Engineer: A phenylalanine sits beside a stretch of hydrophobic strand residues at this site on the target, a DUF4402 domain-containing protein from Pseudomonadota.

The target sequence is MKSVVVALIALFTLHLAYNASSATTADISTHNSDQFYDINMEILVSGEITSKPRIILKVGGSGSIELSSDEDNYLIAVQTGSPQIESGEVLVPTSFDFTYETQGEAGKINTRMNLPLGQTVYLGSKTNMDGDVQLNASINVIAEAPKW

The starting nanobody is EVQLQASGGGLVQAGGSLRLSCAASGRTFSSSLMAWFRQAPGKEREFVTAINWDGTLRSYTDSVKGRFTISRDNAKNTVYLEMNSLKPEDTAVYYCATTKGGDDYIFPEDEGYYYWGQGTQVTVSS

Predicted complex (target, then binder):
């Protein structure tokens, strides 16, 4: 069973348990039907992970994330489409525009790809004088924004 | 439980600058994603920028990239928005908002932001 189904079942069960003594399952019908993508990325420099940025977008949404330090500046713009089913697998259309400045060099990695759920996928790399810069990503579907 | 006070708005000519502040009081400010949203007359509220707890992650909507800078001072429980090269289309009420927790990500949607300030008016004249 895919993570989307498990998340929905968990939310349904929690909602029912919350309302068990008080009244209604009507809050399920008022649940915001928007789903979100939880997108986790890895930036590698010379084979070592230097950053693990994370962005949460509405399905079909887009956004960007900037990471800045004394030595590095990274910008990742992400665009997403609706989930597609192909041969029993859920795939998410995505576009990643990655711009970096690290170790005195700048570059870009731009990738359009249909991502499977739950797997870290190589998106591309660029060779610099002092080693490669590489981007990986994984994507999952979640039923609502993370809460604490 | 958490109260947010936004300030620093005003009237400025196009090309000018303003610095907004959002001071948090009440419960701990830590582990919260902080964001600025804005709402122009007759328009829906839109995401402007966000910053995580330690400032390592930032996000900007496309129309403000390169002109706006978000920062935070956790010792003062305050988030700042420096706005430069202001344009008439930046005219809006600016609201700061925070989540109830979770700050290891960027979330450029108003869903999930639980605490909201009252807003501060920014007006950019041509």
């Amino acid at each position: 069973m895919k993570s989307v189904v498990v998340a929905l079942i968990a939310l349904f069960t929690l909602h029912l348990a919350y309302n068990a003594s008080s009244a209604t399952t009507a809050d399920i019908s008022t649940h915001n039907s928007d789903q979100f993508y939880d997108i986790n990325m890895e930036i590698l420099v010379s084979g070592e992970i230097t950053s693990k940025p994370r962005i949460i977008l509405k399905v079909g949404g887009s956004g960007s994330i900037e990471l800045s330090s004394d030595e590095d500046n990274y910008l990742i713009a992400v665009q997403t489409g609706s989930p597609q089913i192909e041969s029993g697998e859920v795939l998410v259309p995505t576009s990643f525009d990655f711009t970096y400045e690290t170790q005195g060099e700048a570059g870009k990695i731009n990738t359009r790809m249909n991502l499977p759920l739950g797997q870290t996928v190589y998106l591309g790399s660029k060779t610099n004088m002092d080693g490669d810069v590489q981007l990986n990503a994984s994507i999952n579907v979640i039923a609502e924004a993370p809460k604490w | 439980e958490v109260q947010l006070q936004a300030s620093g708005g005003g009237l400025v000519q196009a090309g000018g600058s303003l610095r907004l502040s959002c001071a948090a009081s009440g419960r701990t400010f830590s582990s919260s994603l902080m964001a600025w949203f804005r709402q122009a007359p007759g328009k829906e509220r839109e995401f402007v920028t966000a910053i995580n707890w330690d400032g390592t992650l930032r996000s900007y909507t496309d129309s403000v990239k390169g002109r706006f800078t978000i920062s935070r001072d956790n010792a003062k429980n305050t988030v700042y928005l420096e706005m430069n090269s202001l344009k008439p289309e930046d005219t809006a009420v600016y609201y700061c908002a925070t989540t109830k927790g979770g700050d290891d990500y960027i979330f450029p949607e108003d869903e999930g932001y639980y605490y909201w300030g009252q807003g501060t008016q920014v007006t950019v004249s041509s």

Analyst: Numbering runs sequentially along each chain, with no antibody scheme. Every structure and outcome here is computed, and none is confirmed by experiment. Each variant is compared with the parent, the best design so far.

Engineer: What does Lys100 to Arg do in the binder's CDR3? The lysine has no steady target contact.

Analyst: It ranks about the same, so lysine stays. Arginine rests against target Trp148, but that contact apparently adds little.

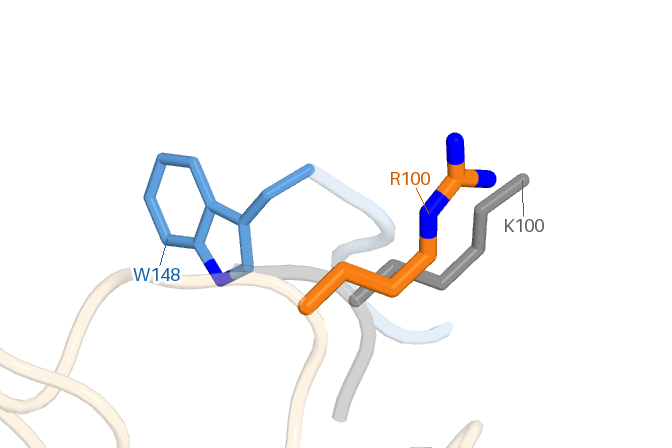
Lys100 to Arg beside target Trp148, with the old side chain gray, the new one orange and the target blue. In every panel, a dashed line is a polar contact in that particular model; the description keeps to bonds found in a majority of the models.

Engineer: And Glu111 to Gly in CDR3? The glutamate lies against target Phe36, near the like charge of Asp34.

Analyst: That ranks far worse. Glycine only grazes target Ala145 and Lys147, and binder Leu57 loses contact with target Ile65. Lost packing and a looser loop probably outweigh any relief from repulsion.

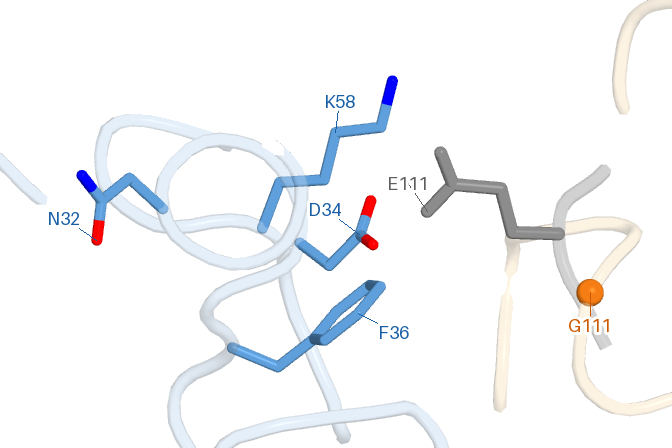
Glu111 to Gly, with target Asp34, Phe36 and Lys58.

Engineer: What about Asp103 to Gln with Phe107 to Tyr, both in CDR3? The aspartate has no stable partner, while the ring touches target Phe36, Ile56 and Ala145.

Analyst: The pair ranks far worse, and the binder cannot be placed reliably. A hydroxyl may suit that hydrophobic patch poorly, but either mutation could be responsible.

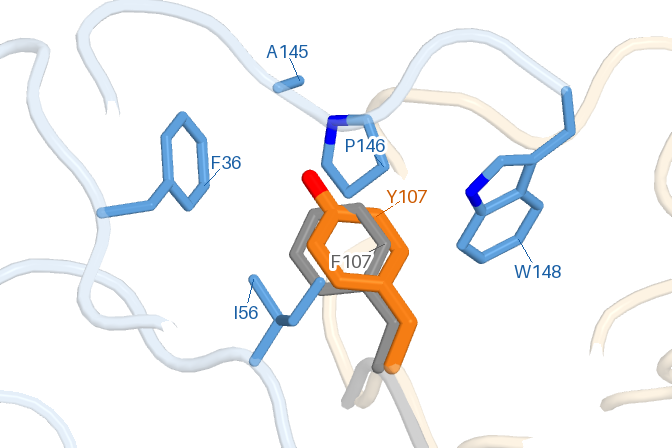
Phe107 to Tyr, with target Phe36, Ile56 and Ala145.

Engineer: Suppose that same unengaged position changes alone, Asp103 to Tyr.

Analyst: The variant ranks far worse. Tyrosine meets target Trp148 and binder Pro108 gains target Ile55, while framework Lys65 loses its hydrogen bond to target Ser64. These contacts do not readily explain so large a drop.

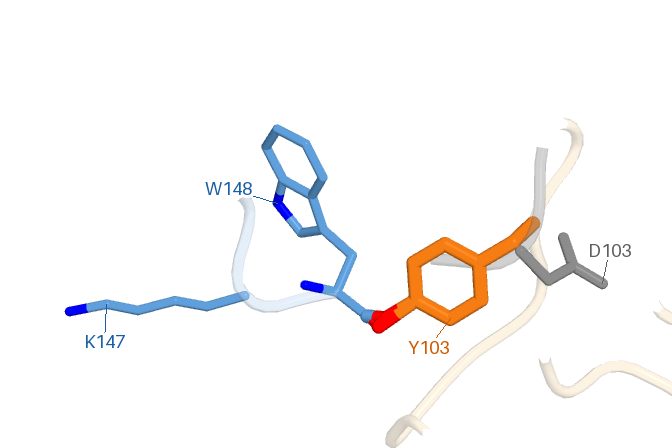
Asp103 to Tyr, with target Lys147 and Trp148.

Engineer: Take Gly102 to Glu, Asp104 to Ser, Phe107 to Trp and Glu111 to Arg, all in CDR3. Gly102 brushes target Trp148, Asp104 forms a salt bridge with target Arg54, and the other two touch target Phe36.

Analyst: Together they rank far worse, with no dependable binding geometry. Removing the salt bridge or crowding in a larger ring could matter, but the effects cannot be separated.

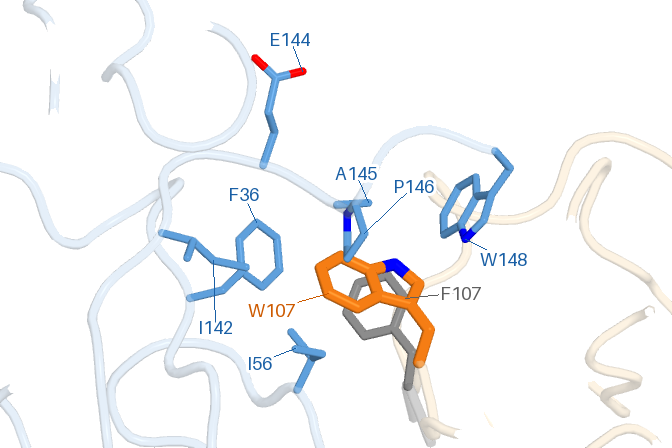
Phe107 to Trp, with target Phe36, Ile56 and Ala145.

Engineer: How about Ser59 to Gln in CDR2 with Pro108 to Tyr in CDR3? The serine hydrogen-bonds to the backbone of target Ser64, and the proline sits on target Leu57.

Analyst: This ranks far worse, and the docking is uncertain. Glutamine may be too long to reproduce serine's bond, though neither mutation is isolated.

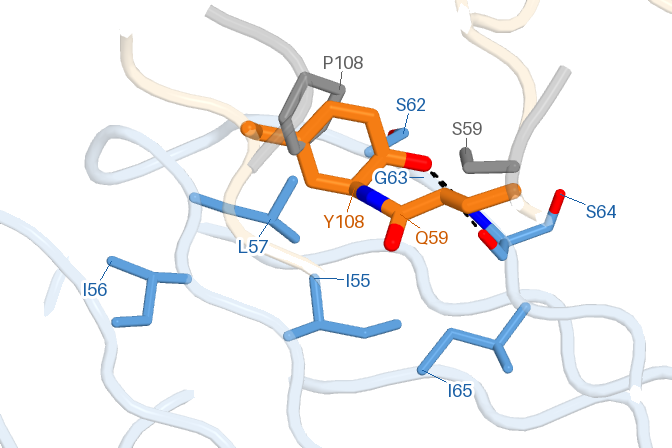
Pro108 to Tyr and Ser59 to Gln, with target Leu57 and Ser64.

Engineer: Consider Thr56 to Gly in CDR2, with Gly102 to Thr, Pro108 to Arg and Glu109 to Asp in CDR3. On the target, the old threonine skims Glu66, Leu67 and Ser68, the glycine brushes Trp148, the proline touches Leu57 and the glutamate touches Lys58.

Analyst: The combination ranks far worse and yields no trustworthy pose. Putting a charged arginine beside the target's leucine is one possible cause.

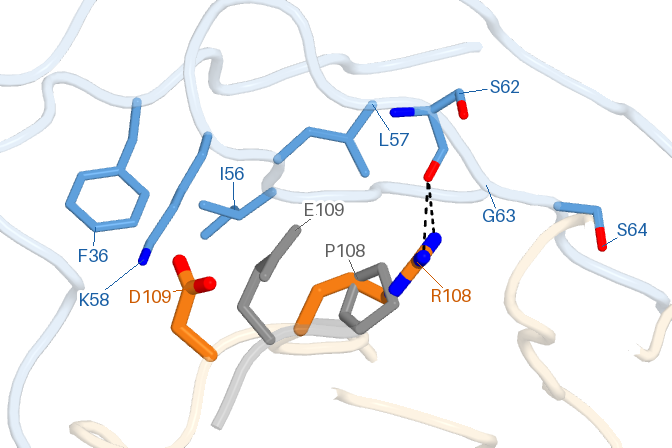
Pro108 to Arg and Glu109 to Asp, with target Phe36, Leu57 and Lys58.

Engineer: What if Thr56 to Gly comes with Gly102 to Asp, Phe107 to Thr and Pro108 to Tyr? The first two old residues make only glancing contacts, while the others cover target Phe36, Ile56, Ala145 and Leu57.

Analyst: That ranks better, and all four mutations enter the parent. Gly56 makes a backbone hydrogen bond with target Ser68. Tyr108 lies against target Ile55, Leu57 and Gly63, pairs backbones with Ile56, and hydrogen-bonds to the backbone of Ser64. Thr107 keeps contact with target Ile56, and Asp102 still just brushes Trp148. Binder Glu109 moves from target Lys58 to Phe36, binder Glu111 nears the like charge of target Glu144, and binder Lys65 loses its bond.

Proline has no backbone NH to donate, so replacing it plausibly extends the strand pairing. Still, no single mutation earns the credit, and Gly56 and Tyr108 each also appear in a variant that ranks far worse.

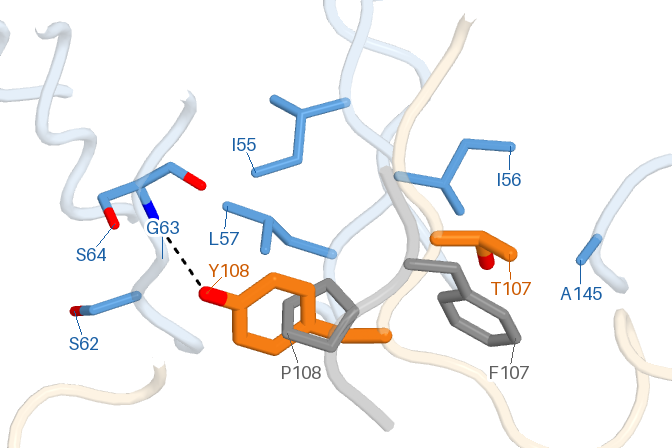
Pro108 to Tyr and Phe107 to Thr, with target Ile55, Ile56, Leu57 and Ser64.

Engineer: From there, what of Gly101 to Ser, Tyr105 to Gln, Tyr108 to Pro and Gly112 to Ala in CDR3? Both glycines lightly touch the target's C-terminal end, Tyr105 rests on target Arg54, Ile56 and Trp148, and Tyr108 holds the contacts just described.

Analyst: It ranks far worse, without a reliable placement. Losing both rings and a backbone donor probably undermines the interface.

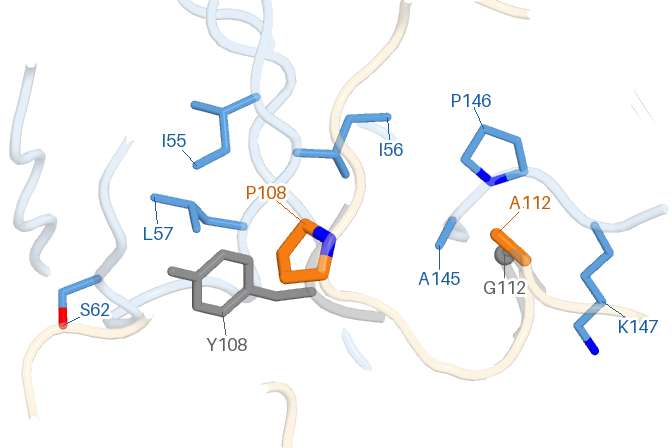
Tyr108 to Pro and Gly112 to Ala, with target Ile56, Leu57, Ala145 and Pro146.

Engineer: And Gly56 to Asp, Gly101 to Ala, Tyr105 to Asp and Tyr108 to Asn? Those glycines meet target Ser68 and Trp148 respectively, and the tyrosines lie along target Arg54 to Leu57.

Analyst: This variant ranks far worse, and the binder shifts. Its Asp56 and Asp105 form salt bridges with target Lys126 and Arg112, and Asn108 meets target Met113 and Asn114. Binder Ile106 loses its backbone bond with target Arg54. The new polar contacts seem a poor substitute for the original pairing and packing.

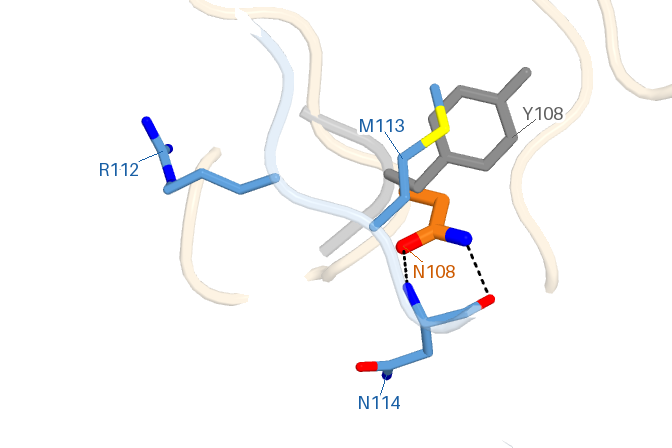
Tyr108 to Asn, with the old binder laid onto the new pose beside target Arg112, Met113 and Asn114.

Engineer: What does Glu109 to Met do? In this parent, the glutamate touches target Phe36.

Analyst: It ranks better and is carried forward. Methionine reaches target Phe36, Ile56, Glu144 and Ala145. A flexible, uncharged chain probably fits this hydrophobic patch with its acidic rim.

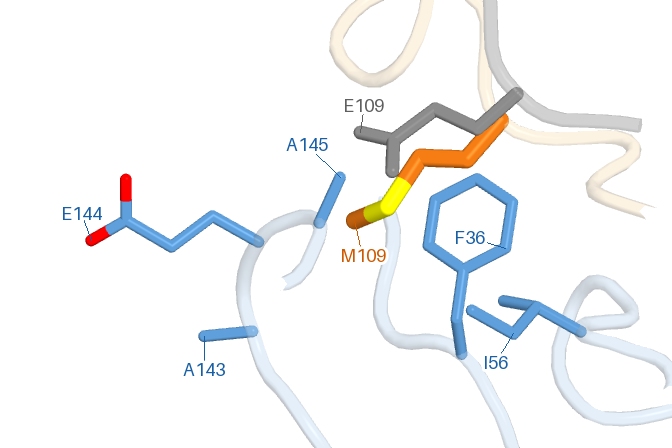
Glu109 to Met, with target Phe36, Ile56, Glu144 and Ala145.

Engineer: How about Asp104 to Leu? The aspartate no longer has a steady target partner.

Analyst: The variant ranks worse. Leucine finds no partner either, so contacts do not explain it. An exposed loop position may simply prefer a polar residue.

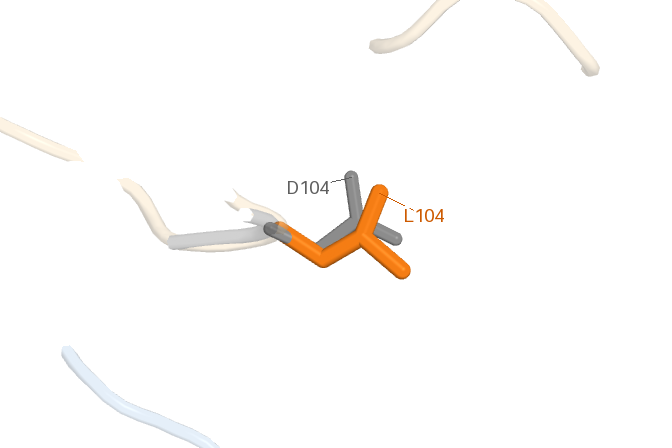
Asp104 to Leu, with no target residue close enough to draw.

Engineer: And Tyr108 to Arg, replacing the ring that lies on target Ile55, Leu57 and Gly63?

Analyst: It ranks far worse, leaving the pose unresolved. A flexible, charged chain is probably a poor match for that nonpolar surface.

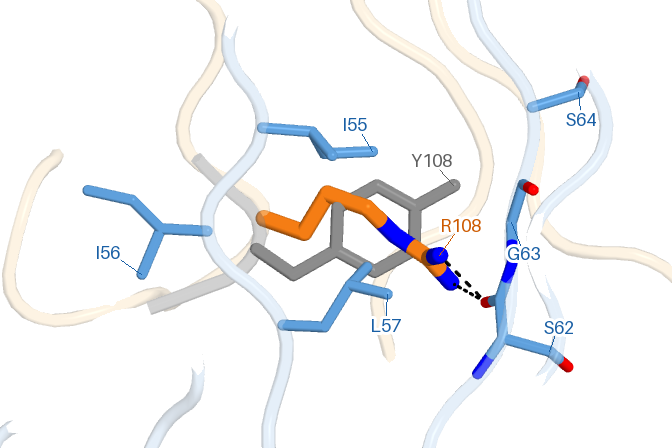
Tyr108 to Arg, with target Ile55, Leu57 and Gly63.

Engineer: What about Arg58 to Lys in CDR2 with Ile106 to Leu in CDR3? The arginine pairs backbones with target Glu66. The isoleucine does so with target Arg54 and Ile56, and its side chain meets Ile55 and Ile65.

Analyst: The pair ranks far worse. All those contacts persist, so they offer no explanation. Isoleucine's branching may favor the strand shape, but the arginine could matter too.

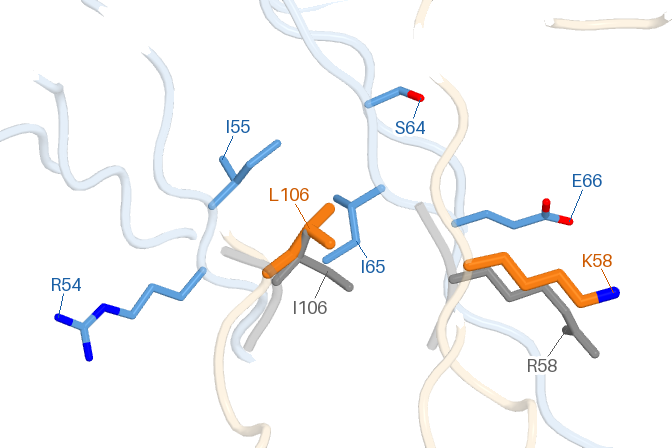
Ile106 to Leu and Arg58 to Lys, with target Arg54, Ile55, Ile65 and Glu66.

Engineer: What happens with Tyr108 to Phe? Besides its ring contacts and backbone pairing, the tyrosine hydrogen-bonds to the backbone of target Ser64.

Analyst: That ranks far worse. Phenylalanine keeps the packing and pairing but lacks the bond to Ser64. Among other shifts, binder Ile106 loses target Ile55, while binder Lys65 regains target Ser64. Since only the hydroxyl is removed, its bond likely helps seat the loop.

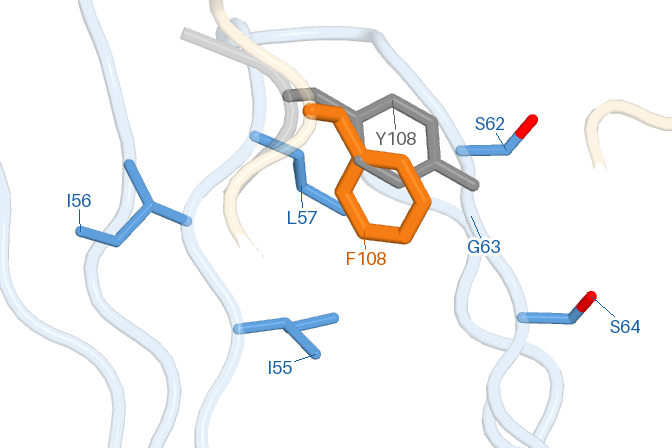
Tyr108 to Phe, with target Ile55, Leu57, Gly63 and Ser64.

Engineer: And Met109 to Asp with Tyr114 to Asp in CDR3? The methionine touches target Phe36, Ile56, Glu144 and Ala145, while the tyrosine has no lasting contact.

Analyst: This ranks better and becomes the parent. Asp109 keeps target Phe36 but sits near the like charge of Glu144, and Asp114 makes no steady contact. The contacts do not explain the gain, and neither mutation can be credited alone.

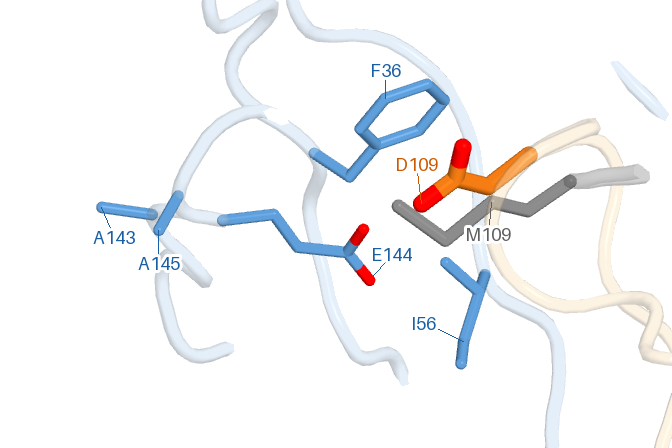
Met109 to Asp, with target Phe36, Ile56, Glu144 and Ala145.

Engineer: Which design is best overall?

Analyst: That one, which ranks far better than the start and has a confidently predicted interface. It carries Thr56 to Gly, Gly102 to Asp, Phe107 to Thr, Pro108 to Tyr, Glu109 to Asp and Tyr114 to Asp.

Its sequence is EVQLQASGGGLVQAGGSLRLSCAASGRTFSSSLMAWFRQAPGKEREFVTAINWDGGLRSYTDSVKGRFTISRDNAKNTVYLEMNSLKPEDTAVYYCATTKGDDDYITYDDEGYDYWGQGTQVTVSS

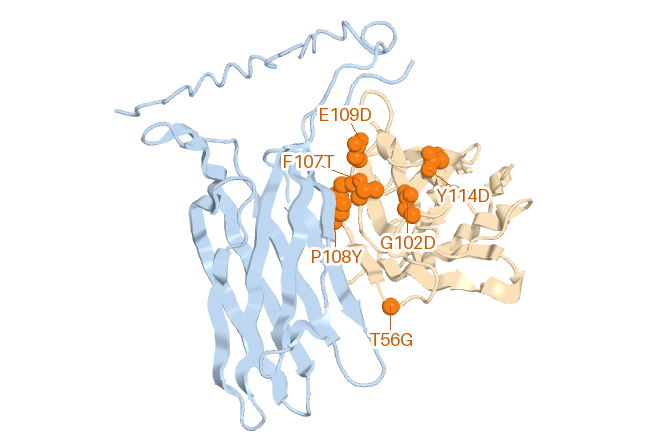
The final complex, with the target pale blue, the binder pale orange and side chains that differ from the start as orange spheres.

Engineer: So what does this target want from a binder?

Analyst: The predictions favor backbone pairing along two target strands, backed by hydrophobic packing. In and beside CDR2, Gly56, Arg58, Ser59 and Tyr60 hydrogen-bond along target Ser64 to Ser68, while binder Leu57 covers target Ile65 and Leu67. In CDR3, Ile106 and Tyr108 pair with the strand holding target Arg54 and Ile56, with aromatic Tyr105 and small Thr107 packed alongside.

The clearest preference is tyrosine at binder position 108, hydroxyl included. Position 109 meets target Phe36 and accepts methionine, or aspartate when Asp114 accompanies it. The predictions disfavor arginine or phenylalanine at 108, glycine at 111, tyrosine at 103, leucine at 104, and Lys58 combined with Leu106. Neither an added contact nor a conservative substitution guarantees that predicted binding holds up.